# Fitting antibody loops to a charged and greasy site

How can one binder satisfy charged side chains, which resist losing their water, and the greasy ones beside them, which favor burial? That problem is posed by a largely helical site on our target, an integron-associated effector binding protein domain-containing protein from Bacillota, possibly one domain of it. Every structure and outcome here is a computed prediction, with nothing measured at the bench.

Target: MINAHNIRFVQIPAMTVASIQCISTSPERDSLKAVIDFMGDIKLDNKISLIRHFGYVPQFDKCGNADIDIFERLIAIPENIEISEPFVKKIFPGGLYAACTVPIGFFDRVSKLKDIICAMPNYELVDNGQFDVIEEYLNPWNFSSYCIKQFFTDTQIDILVKVRKLYYII

Starting antibody Fv: VH: QVQLQESGPGLVKPSETLSLTCSVSGGSISGQVLTWIRQPPGKGLEWVGYIFDSGSAYYNPSLKSRITISVAPSKNHFSLELTSMTAADTAVYYCARSDPDTFQALAYWGQGTLVTVSS VL: DIVMTQSPVSLPVTPGEPASISCNSSQSLKRRKWPDFLDWYLQKPGQSPKLMIYLVSDRAFGVPDRFSGSGSGTDFTLKISRVEAEDVGVYYCMQSLQVPETFGPGTRVDIK

The two are predicted to dock like this:
Amino acid sequence: MINAHNIRFVQIPAMTVASIQCISTSPERDSLKAVIDFMGDIKLDNKISLIRHFGYVPQFDKCGNADIDIFERLIAIPENIEISEPFVKKIFPGGLYAACTVPIGFFDRVSKLKDIICAMPNYELVDNGQFDVIEEYLNPWNFSSYCIKQFFTDTQIDILVKVRKLYYII
Amino acid sequence: QVQLQESGPGLVKPSETLSLTCSVSGGSISGQVLTWIRQPPGKGLEWVGYIFDSGSAYYNPSLKSRITISVAPSKNHFSLELTSMTAADTAVYYCARSDPDTFQALAYWGQGTLVTVSS
Amino acid sequence: DIVMTQSPVSLPVTPGEPASISCNSSQSLKRRKWPDFLDWYLQKPGQSPKLMIYLVSDRAFGVPDRFSGSGSGTDFTLKISRVEAEDVGVYYCMQSLQVPETFGPGTRVDIK
């Protein structure tokens, strides 16, 4: 259950990410399969000890259409790594985020987080463009040993929304 | 072709422990869901539990205190132990493995082995 | 736990005629942008179960196109457009959305 006691405020750095959008009847599944294949191809094992993985529902596809079956995944990568289609480089927006940790499968908690933030006197939501509400998948990923079902079963996530702290002069 | 074969005793005394092994040939267990299912004679299918090759296992809550599922990746095997057997545990026991092409579905099944708990 | 139900319990058929089997889940098998986690298995007499349909409508390798699956959420259907003698057995639906994974009670298809 999300409530004010379960919310953390964390500073997240801007980072280069490899991004994949999937438009399909099962975009969360399809995008995860693409990420697993991508991680097998780029051989990052001796350069990165921990890989950050994010997901979100874009408001629009590449052509600006809304209300479609779309999901986007973001994988933190070194700035100098070359990537190829279907992945593109983007910048994960750095800043202050409200975060709440939930098990995967508790997807209906997102709107409650925003409502709680709006009720807090010392914080306000920030327009984060297409990165409105972001999930970060917290379990360590060894893509060579994880199947998609294990991801589905074992993963805990942070629900992230970008915020600004409000300061008062007395 | 991927083939699975259950092995273990066909007869177990009440209160003893059942130990079954599933041997997988023609394909790796790496990255797959490794599942035990049972079927009492004349009844439907009951999911017992599954394990990943990492050793993470998940059990039917109705059996959880009595089940241990384990994996031996070097032998391409996985195993079931079920303690404190009773007549209600008499069933055909199947092992099964997923396939990447069918996502989470159980594409490969063993032939099944009947385990009888004699009174 | 997600309870699976099936109807009918028994379905006598004449070869060449269509057959339809219903499966219902006590909770939605829909998970946001994931597929519905509903599979179908056939257990022929004296044999192990065999995967027929996965993710509601996708046929497993080697399954004839006379088998089709449909549905969403809580209500699912397996259809056989023209039943053949080799199609006899017990059909089980199964949800793989959450632990414990659960089967329906089965529908027995027999030749009249």

Numbering runs sequentially along each chain, without an antibody scheme. Binder residues are marked heavy-chain or light-chain; all others are the target's.

## Candidate 1

Q: Is light-chain p.Arg31Tyr + p.Leu97Tyr + p.Glu101Asp worth ordering over the starting design? Light-chain Arg31 touches Gly105 and Phe152, light-chain Leu97 touches Phe152, and light-chain Glu101 forms a salt bridge with Lys149.

A: Yes, predicted binding improves, making this the running best. Light-chain Tyr31 adds Ile104 and Phe107, light-chain Asp101 keeps the bridge, and light-chain Tyr97 has no steady contact. Broader nonpolar packing may help, though no swap is isolated.

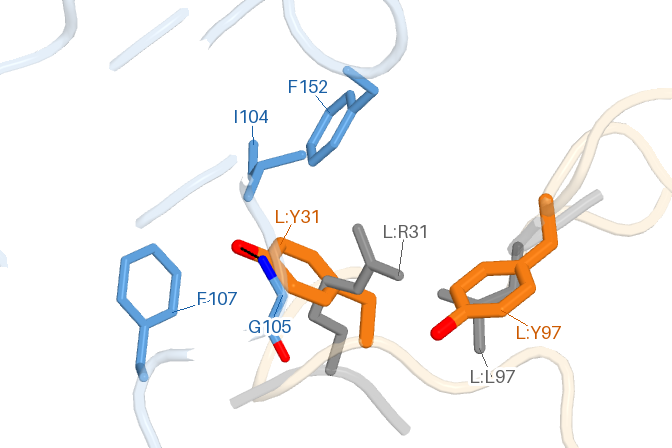
Light-chain p.Arg31Tyr + p.Leu97Tyr near Ile104, Phe107 and Phe152, with old side chains gray, new ones orange and target residues blue. Here and below, any dashes link polar atoms that lie close in one sampled model; a bond that most other predictions lack is treated as absent in the text.

## Candidate 2

Q: What does heavy-chain p.Leu34Trp + p.Tyr58Asn with light-chain p.Tyr31Gln do to binding? Heavy-chain Leu34 has no steady contact, heavy-chain Tyr58 meets Thr153 and hydrogen-bonds to Asp154, and light-chain Tyr31 covers the Phe107 and Phe152 patch.

A: It weakens predicted binding. No reliable pose emerges, so blaming the two lost rings is only a guess.

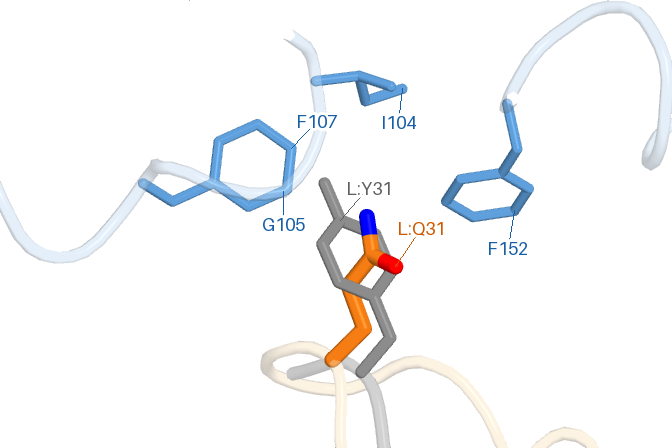
Light-chain p.Tyr31Gln near Ile104, Phe107 and Phe152.

## Candidate 3

Q: Does heavy-chain p.Phe103Leu with light-chain p.Tyr31Ser outperform the running best? The phenylalanine rests against Arg29 and Ile148, the tyrosine against Ile104, Gly105, Phe107 and Phe152.

A: No, it is predicted to underperform badly. Its placement is uncertain; shrinking two contact residues together may sacrifice too much packing.

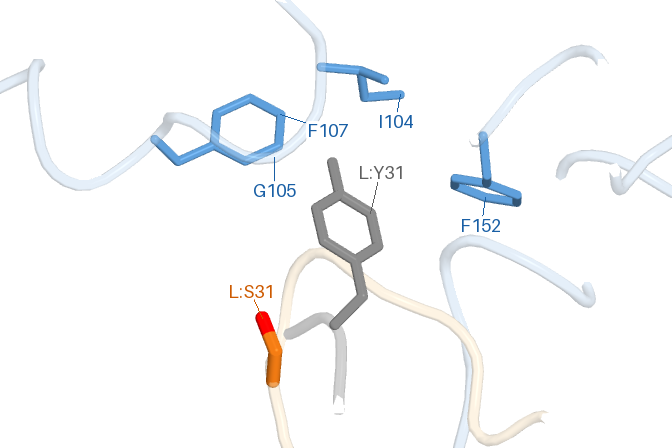
Light-chain p.Tyr31Ser beside Ile104, Phe107 and Phe152.

## Candidate 4

Q: Should we order heavy-chain p.Val33Ser with light-chain p.Lys33Phe + p.Ser96Phe? The valine touches Lys149, the lysine touches Asp69, and the serine makes a backbone hydrogen bond with Lys149.

A: Yes, predicted binding improves greatly, and all three swaps carry forward. Light-chain Phe33 spans Pro27, Glu28, Val57 and Asp69, with backbone hydrogen bonds to Glu28. Light-chain Phe96 meets Ile148 and Lys149, while heavy-chain Ser33 retains Lys149. Heavy-chain Phe103 also gains Leu32, Ile36 and Tyr146. The new rings plausibly bury more nonpolar surface, but the credit belongs to the set.

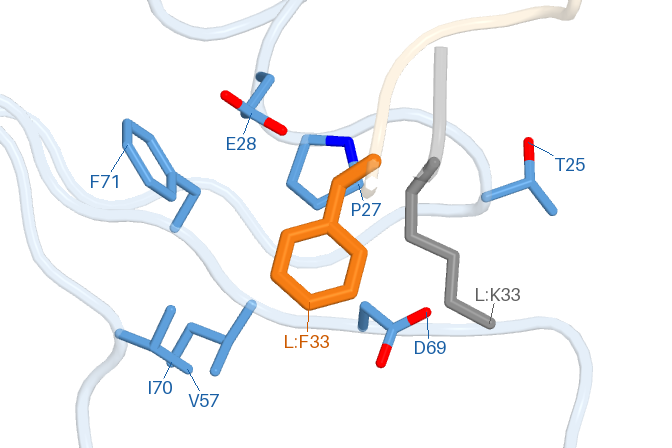
Light-chain p.Lys33Phe among Pro27, Glu28, Val57 and Asp69.

## Candidate 5

Q: How does heavy-chain p.Phe52Tyr + p.Ser54Gly with light-chain p.Pro35Leu affect binding? The phenylalanine contacts Cys147, Lys149, Gln150 and Asp154, the serine grazes Asp154, and the proline sits against Ser26 and Arg29.

A: Predicted binding weakens sharply, leaving no dependable pose. An added hydroxyl might crowd the interface, or the other swaps might loosen their loops.

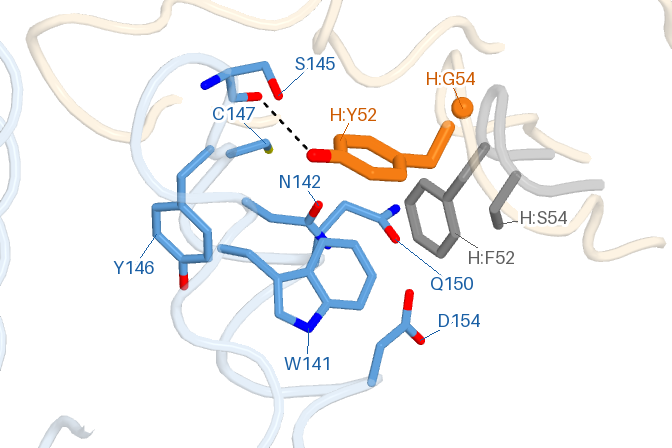
Heavy-chain p.Phe52Tyr + p.Ser54Gly near Cys147, Gln150 and Asp154.

## Candidate 6

Q: Is it correct that heavy-chain p.Tyr50Gln + p.Phe52Tyr + p.Asp101Leu beats the running best? Both original rings lie against Lys149, and the aspartate brushes Tyr146.

A: No, it is predicted to fall far short, and the complex is unresolved. Tyrosine at heavy-chain 52 features in a second setback, though never alone.

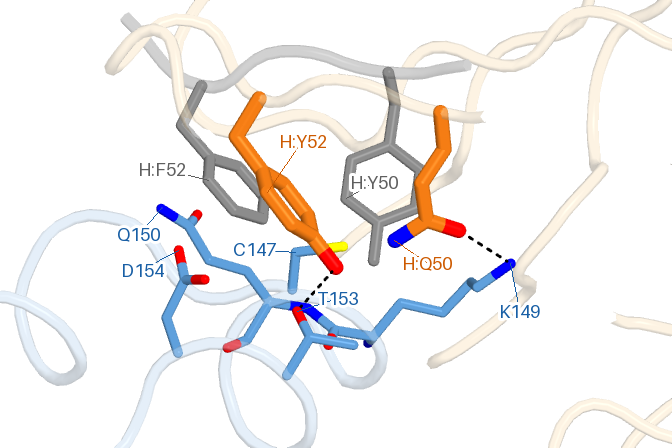
Heavy-chain p.Tyr50Gln + p.Phe52Tyr near Lys149, Gln150 and Thr153.

## Candidate 7

Q: Would you order heavy-chain p.Phe52Glu with light-chain p.Asp101Tyr? The phenylalanine covers Cys147, Lys149, Gln150 and Asp154, while the aspartate pairs with Lys149.

A: No, predicted binding drops steeply. Heavy-chain Glu52 touches Gln150 and hydrogen-bonds to Thr153, but approaches the likewise negative Asp154. Light-chain Tyr101 touches Lys149 without balancing its charge. Repulsion and the lost salt bridge probably both cost something.

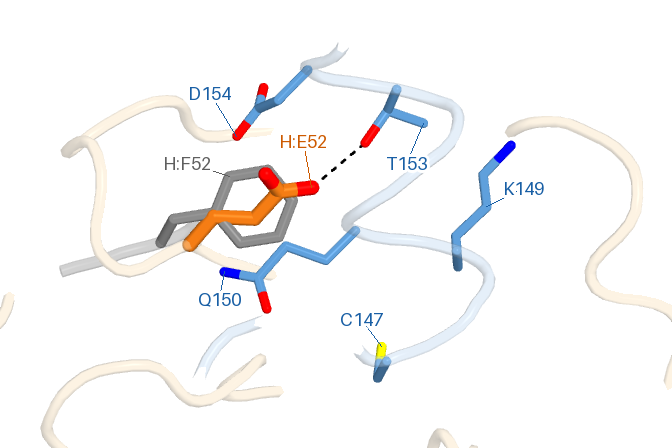
Heavy-chain p.Phe52Glu beside Gln150, Thr153 and Asp154.

## Candidate 8

Q: What follows from heavy-chain p.Tyr58Thr with light-chain p.Leu55Ile + p.Asp101Asn? The tyrosine engages Thr153 and Asp154, the leucine touches Ile148, and the aspartate bridges to Lys149.

A: Binding is predicted to be much weaker, with no trustworthy pose. Asparagine has aspartate's shape without its charge, and threonine lacks tyrosine's reach; either could matter.

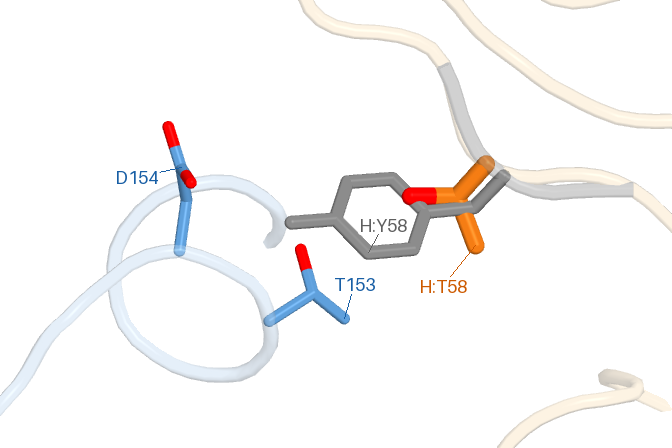
Heavy-chain p.Tyr58Thr, overlaid on the earlier pose, near Thr153 and Asp154.

## Candidate 9

Q: Does heavy-chain p.Phe103Met with light-chain p.Leu55Ile + p.Tyr97Pro surpass the running best? The phenylalanine contacts Arg29, Leu32, Ile36, Tyr146 and Ile148, the leucine contacts Ile148, and the tyrosine has no steady partner.

A: No, it underperforms in the prediction. Heavy-chain Met103 keeps only Arg29 and Ile148, light-chain Ile55 just skims Arg29, and light-chain Pro97 gains Phe152. Light-chain Asp58 loses its salt bridge to Arg29, and light-chain Phe33 its backbone bond to Glu28. Together the losses seem to outweigh the gains.

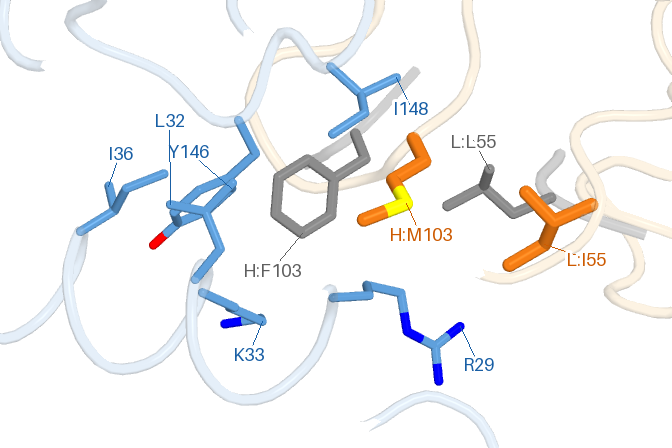
Heavy-chain p.Phe103Met and light-chain p.Leu55Ile near Arg29, Leu32 and Ile148.

## Candidate 10

Q: Is heavy-chain p.Phe103Gly with light-chain p.Tyr31Arg one to order? The phenylalanine packs from Arg29 across to Ile148, and the tyrosine touches Gly105 and Phe152.

A: Yes, predicted binding improves, and this becomes the running best. Heavy-chain Gly103 hydrogen-bonds to Ile148, backbone to backbone, while light-chain Arg31 keeps Phe152. Heavy-chain Ser54 gains a hydrogen bond to Asp154, and light-chain Phe33 reaches Phe71. Glycine may permit a close approach that larger residues obstruct, although the arginine could contribute too.

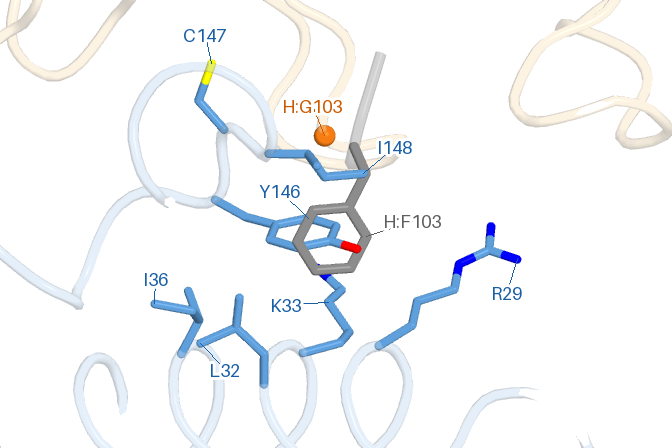
Heavy-chain p.Phe103Gly near Arg29, Tyr146 and Ile148.

## Candidate 11

Q: What does heavy-chain p.Gly31His + p.Gln32Lys do to binding? The glycine's backbone hydrogen-bonds to Ser145, which the glutamine only brushes.

A: It greatly weakens predicted binding. No pose is convincing, but added bulk or positive charge may disrupt that backbone contact.

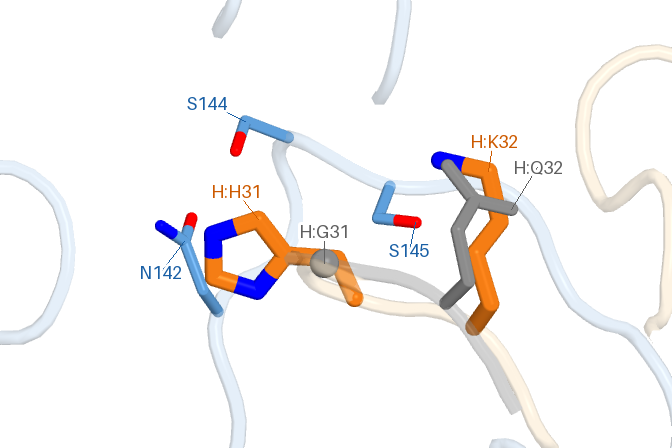
Heavy-chain p.Gly31His + p.Gln32Lys, overlaid on the earlier pose, near Asn142, Ser144 and Ser145.

## Candidate 12

Q: Can we say heavy-chain p.Gly103Phe with light-chain p.Phe96Ser + p.Val99Pro outperforms the running best? The glycine bonds to Ile148's backbone, the phenylalanine holds Ile148 and Lys149, and the valine grazes Lys149 and Thr153.

A: No, it is predicted to do far worse and has no settled pose. Disturbing two contacts with Ile148 together is a plausible cause.

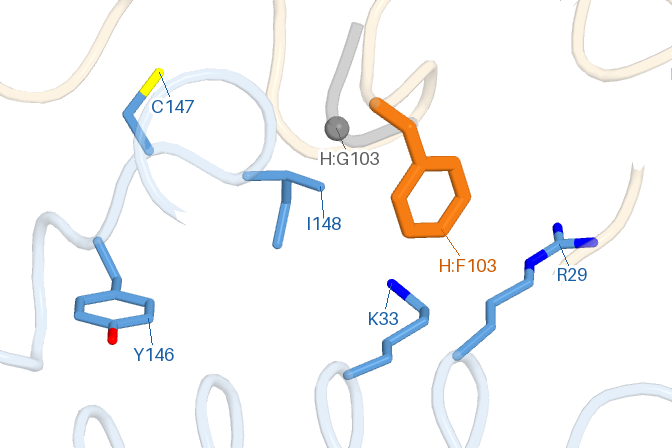
Heavy-chain p.Gly103Phe near Tyr146, Cys147 and Ile148.

## Candidate 13

Q: Does heavy-chain p.Pro100Thr + p.Gly103Phe with light-chain p.Phe33Lys merit an order? The proline skims target Lys33 and Tyr146, the glycine bonds to Ile148, and the phenylalanine spans Pro27, Glu28, Val57, Asp69 and Phe71.

A: No, predicted binding plunges and the placement is unclear. Despite the nearby acids, lysine may be a poor substitute for the ring, though the heavy-chain swaps confound this.

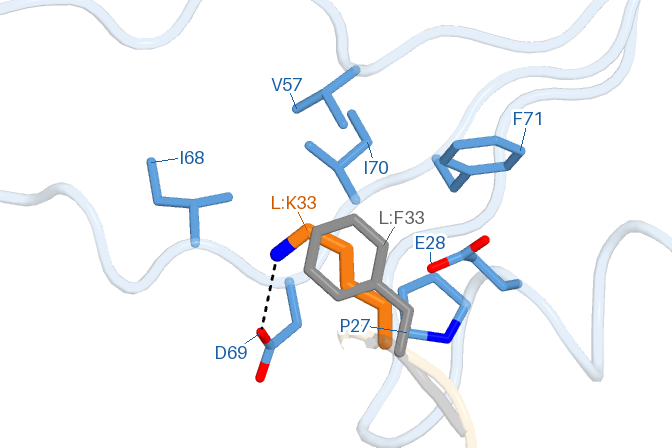
Light-chain p.Phe33Lys among Pro27, Glu28, Asp69 and Phe71.

## Candidate 14

Q: How does light-chain p.Phe33Leu + p.Pro35Glu + p.Tyr97Trp change binding? The phenylalanine occupies the Pro27, Val57 and Phe71 patch, the proline meets Ser26 and Arg29, and the tyrosine brushes Lys149.

A: Predicted binding becomes much weaker. Light-chain Leu33 and Trp97 find no steady contacts, and light-chain Glu35 only skirts Thr25, Ser26, Glu28 and Arg29. Unchanged light-chain Trp34 loses Arg29, Leu32 and Ile148, suggesting that its neighbors help seat the whole loop.

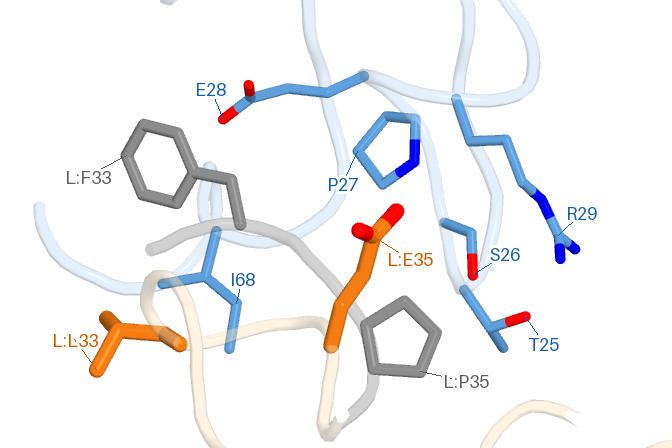
Light-chain p.Phe33Leu + p.Pro35Glu near Ser26, Pro27, Glu28 and Arg29, with the old binder overlaid on the new pose.

## Candidate 15

Q: Is it true that heavy-chain p.Ser33Val + p.Gly103Phe with light-chain p.Tyr97Leu beats the running best? The serine hydrogen-bonds to Gln150, the glycine to Ile148, and the tyrosine lightly touches Lys149.

A: No, it is predicted to trail by a wide margin. Heavy-chain Val33 touches Cys147 and Lys149, heavy-chain Phe103 touches Leu32, Tyr146 and Ile148, and light-chain Leu97 has no steady partner. Both hydrogen bonds vanish, as does heavy-chain Ser54's to Asp154. The added packing apparently cannot replace them.

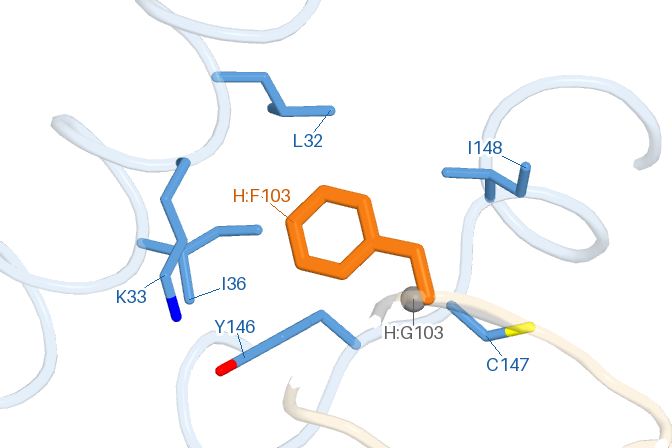
Heavy-chain p.Gly103Phe near Leu32, Tyr146 and Ile148.

## Candidate 16

Q: Should we order heavy-chain p.Gly31Pro + p.Pro100Phe + p.Asp101Trp? The glycine bonds to Ser145, while the proline and aspartate graze target Lys33 and Tyr146.

A: No, predicted binding falls heavily, without a credible pose. Proline restricts the backbone and lacks an amide hydrogen, and the two large rings may not fit.

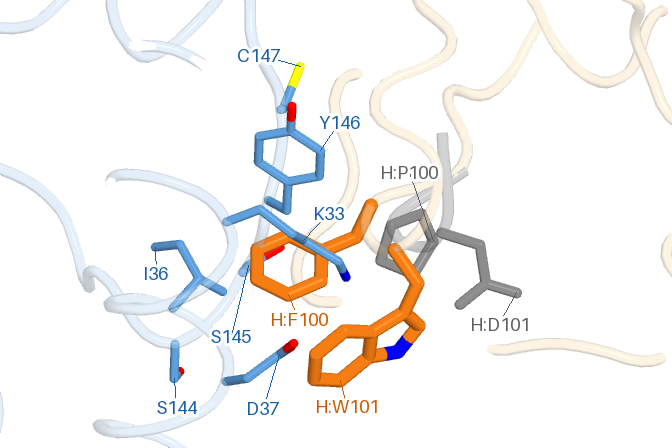
Heavy-chain p.Pro100Phe + p.Asp101Trp, overlaid on the earlier pose, near target Lys33, Ile36 and Tyr146.

## Candidate 17

Q: What does heavy-chain p.Ser33Asn + p.Pro100Phe with light-chain p.Asp101Tyr do to binding? The serine bonds to Gln150, the proline brushes target Lys33 and Tyr146, and the aspartate pairs with Lys149.

A: It weakens predicted binding severely, and the pose is indeterminate. Losing Lys149's charge partner is again a suspect, alongside added bulk.

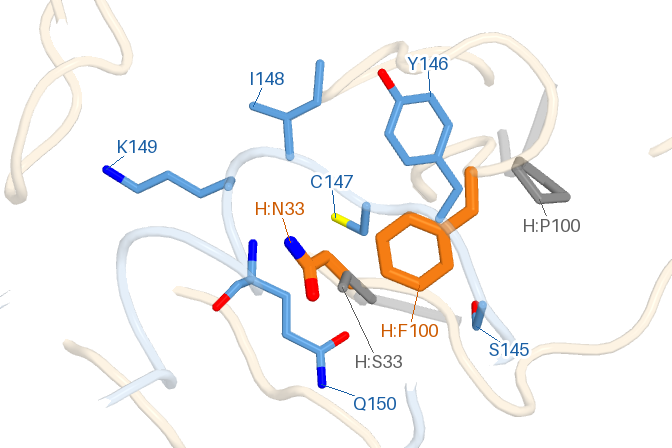
Heavy-chain p.Ser33Asn + p.Pro100Phe, overlaid on the earlier pose, near Tyr146, Lys149 and Gln150.

## What this target wants

The overall best is candidate 10, with a confidently modelled interface and far better predicted binding than the start. It carries heavy-chain p.Val33Ser + p.Phe103Gly and light-chain p.Lys33Phe + p.Ser96Phe + p.Leu97Tyr + p.Glu101Asp.

Final sequence: VH: QVQLQESGPGLVKPSETLSLTCSVSGGSISGQSLTWIRQPPGKGLEWVGYIFDSGSAYYNPSLKSRITISVAPSKNHFSLELTSMTAADTAVYYCARSDPDTGQALAYWGQGTLVTVSS VL: DIVMTQSPVSLPVTPGEPASISCNSSQSLKRRFWPDFLDWYLQKPGQSPKLMIYLVSDRAFGVPDRFSGSGSGTDFTLKISRVEAEDVGVYYCMQFYQVPDTFGPGTRVDIK

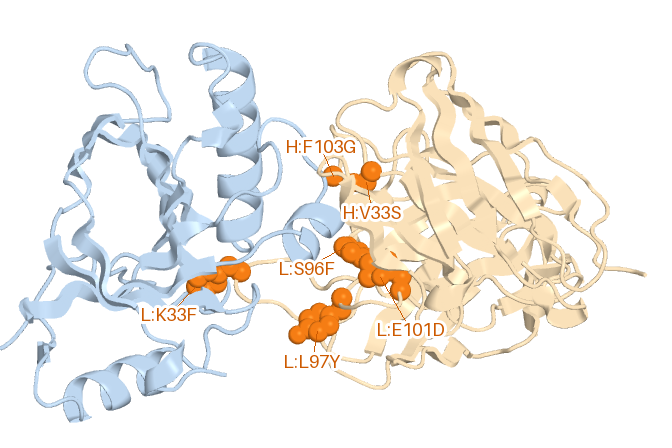
The final complex, target pale blue and binder pale orange, with side chains that differ from the start as orange spheres.

The predictions favor aromatic cover for the greasy patches: light-chain Phe33 at Pro27, Val57 and Phe71, and light-chain Trp34, Phe37 and Phe96 around Ile148, with the first two of those also meeting Phe152. Light-chain Pro35 rests on Ser26 and Arg29. Heavy-chain Tyr50, Phe52 and Tyr58 line the stretch from Lys149 to Asp154.

They favor opposite charges too: light-chain Asp101 for Lys149, light-chain Asp58 for Arg29, and light-chain Arg32 for Glu28 and Glu135. Small residues suit the close hydrogen bonds: heavy-chain Gly31 to Ser145, heavy-chain Gly103 to Ile148, heavy-chain Ser33 to Gln150, and heavy-chain Ser54 and Ser56 to Asp154.

Because swaps come in groups and some positions are never varied, these preferences remain inferences. Still, the predictions argue against placing an acid beside Asp154, neutralizing light-chain 101, removing the rings at light-chain 33 and 96, or adding bulk at heavy-chain 31, 100 and 103.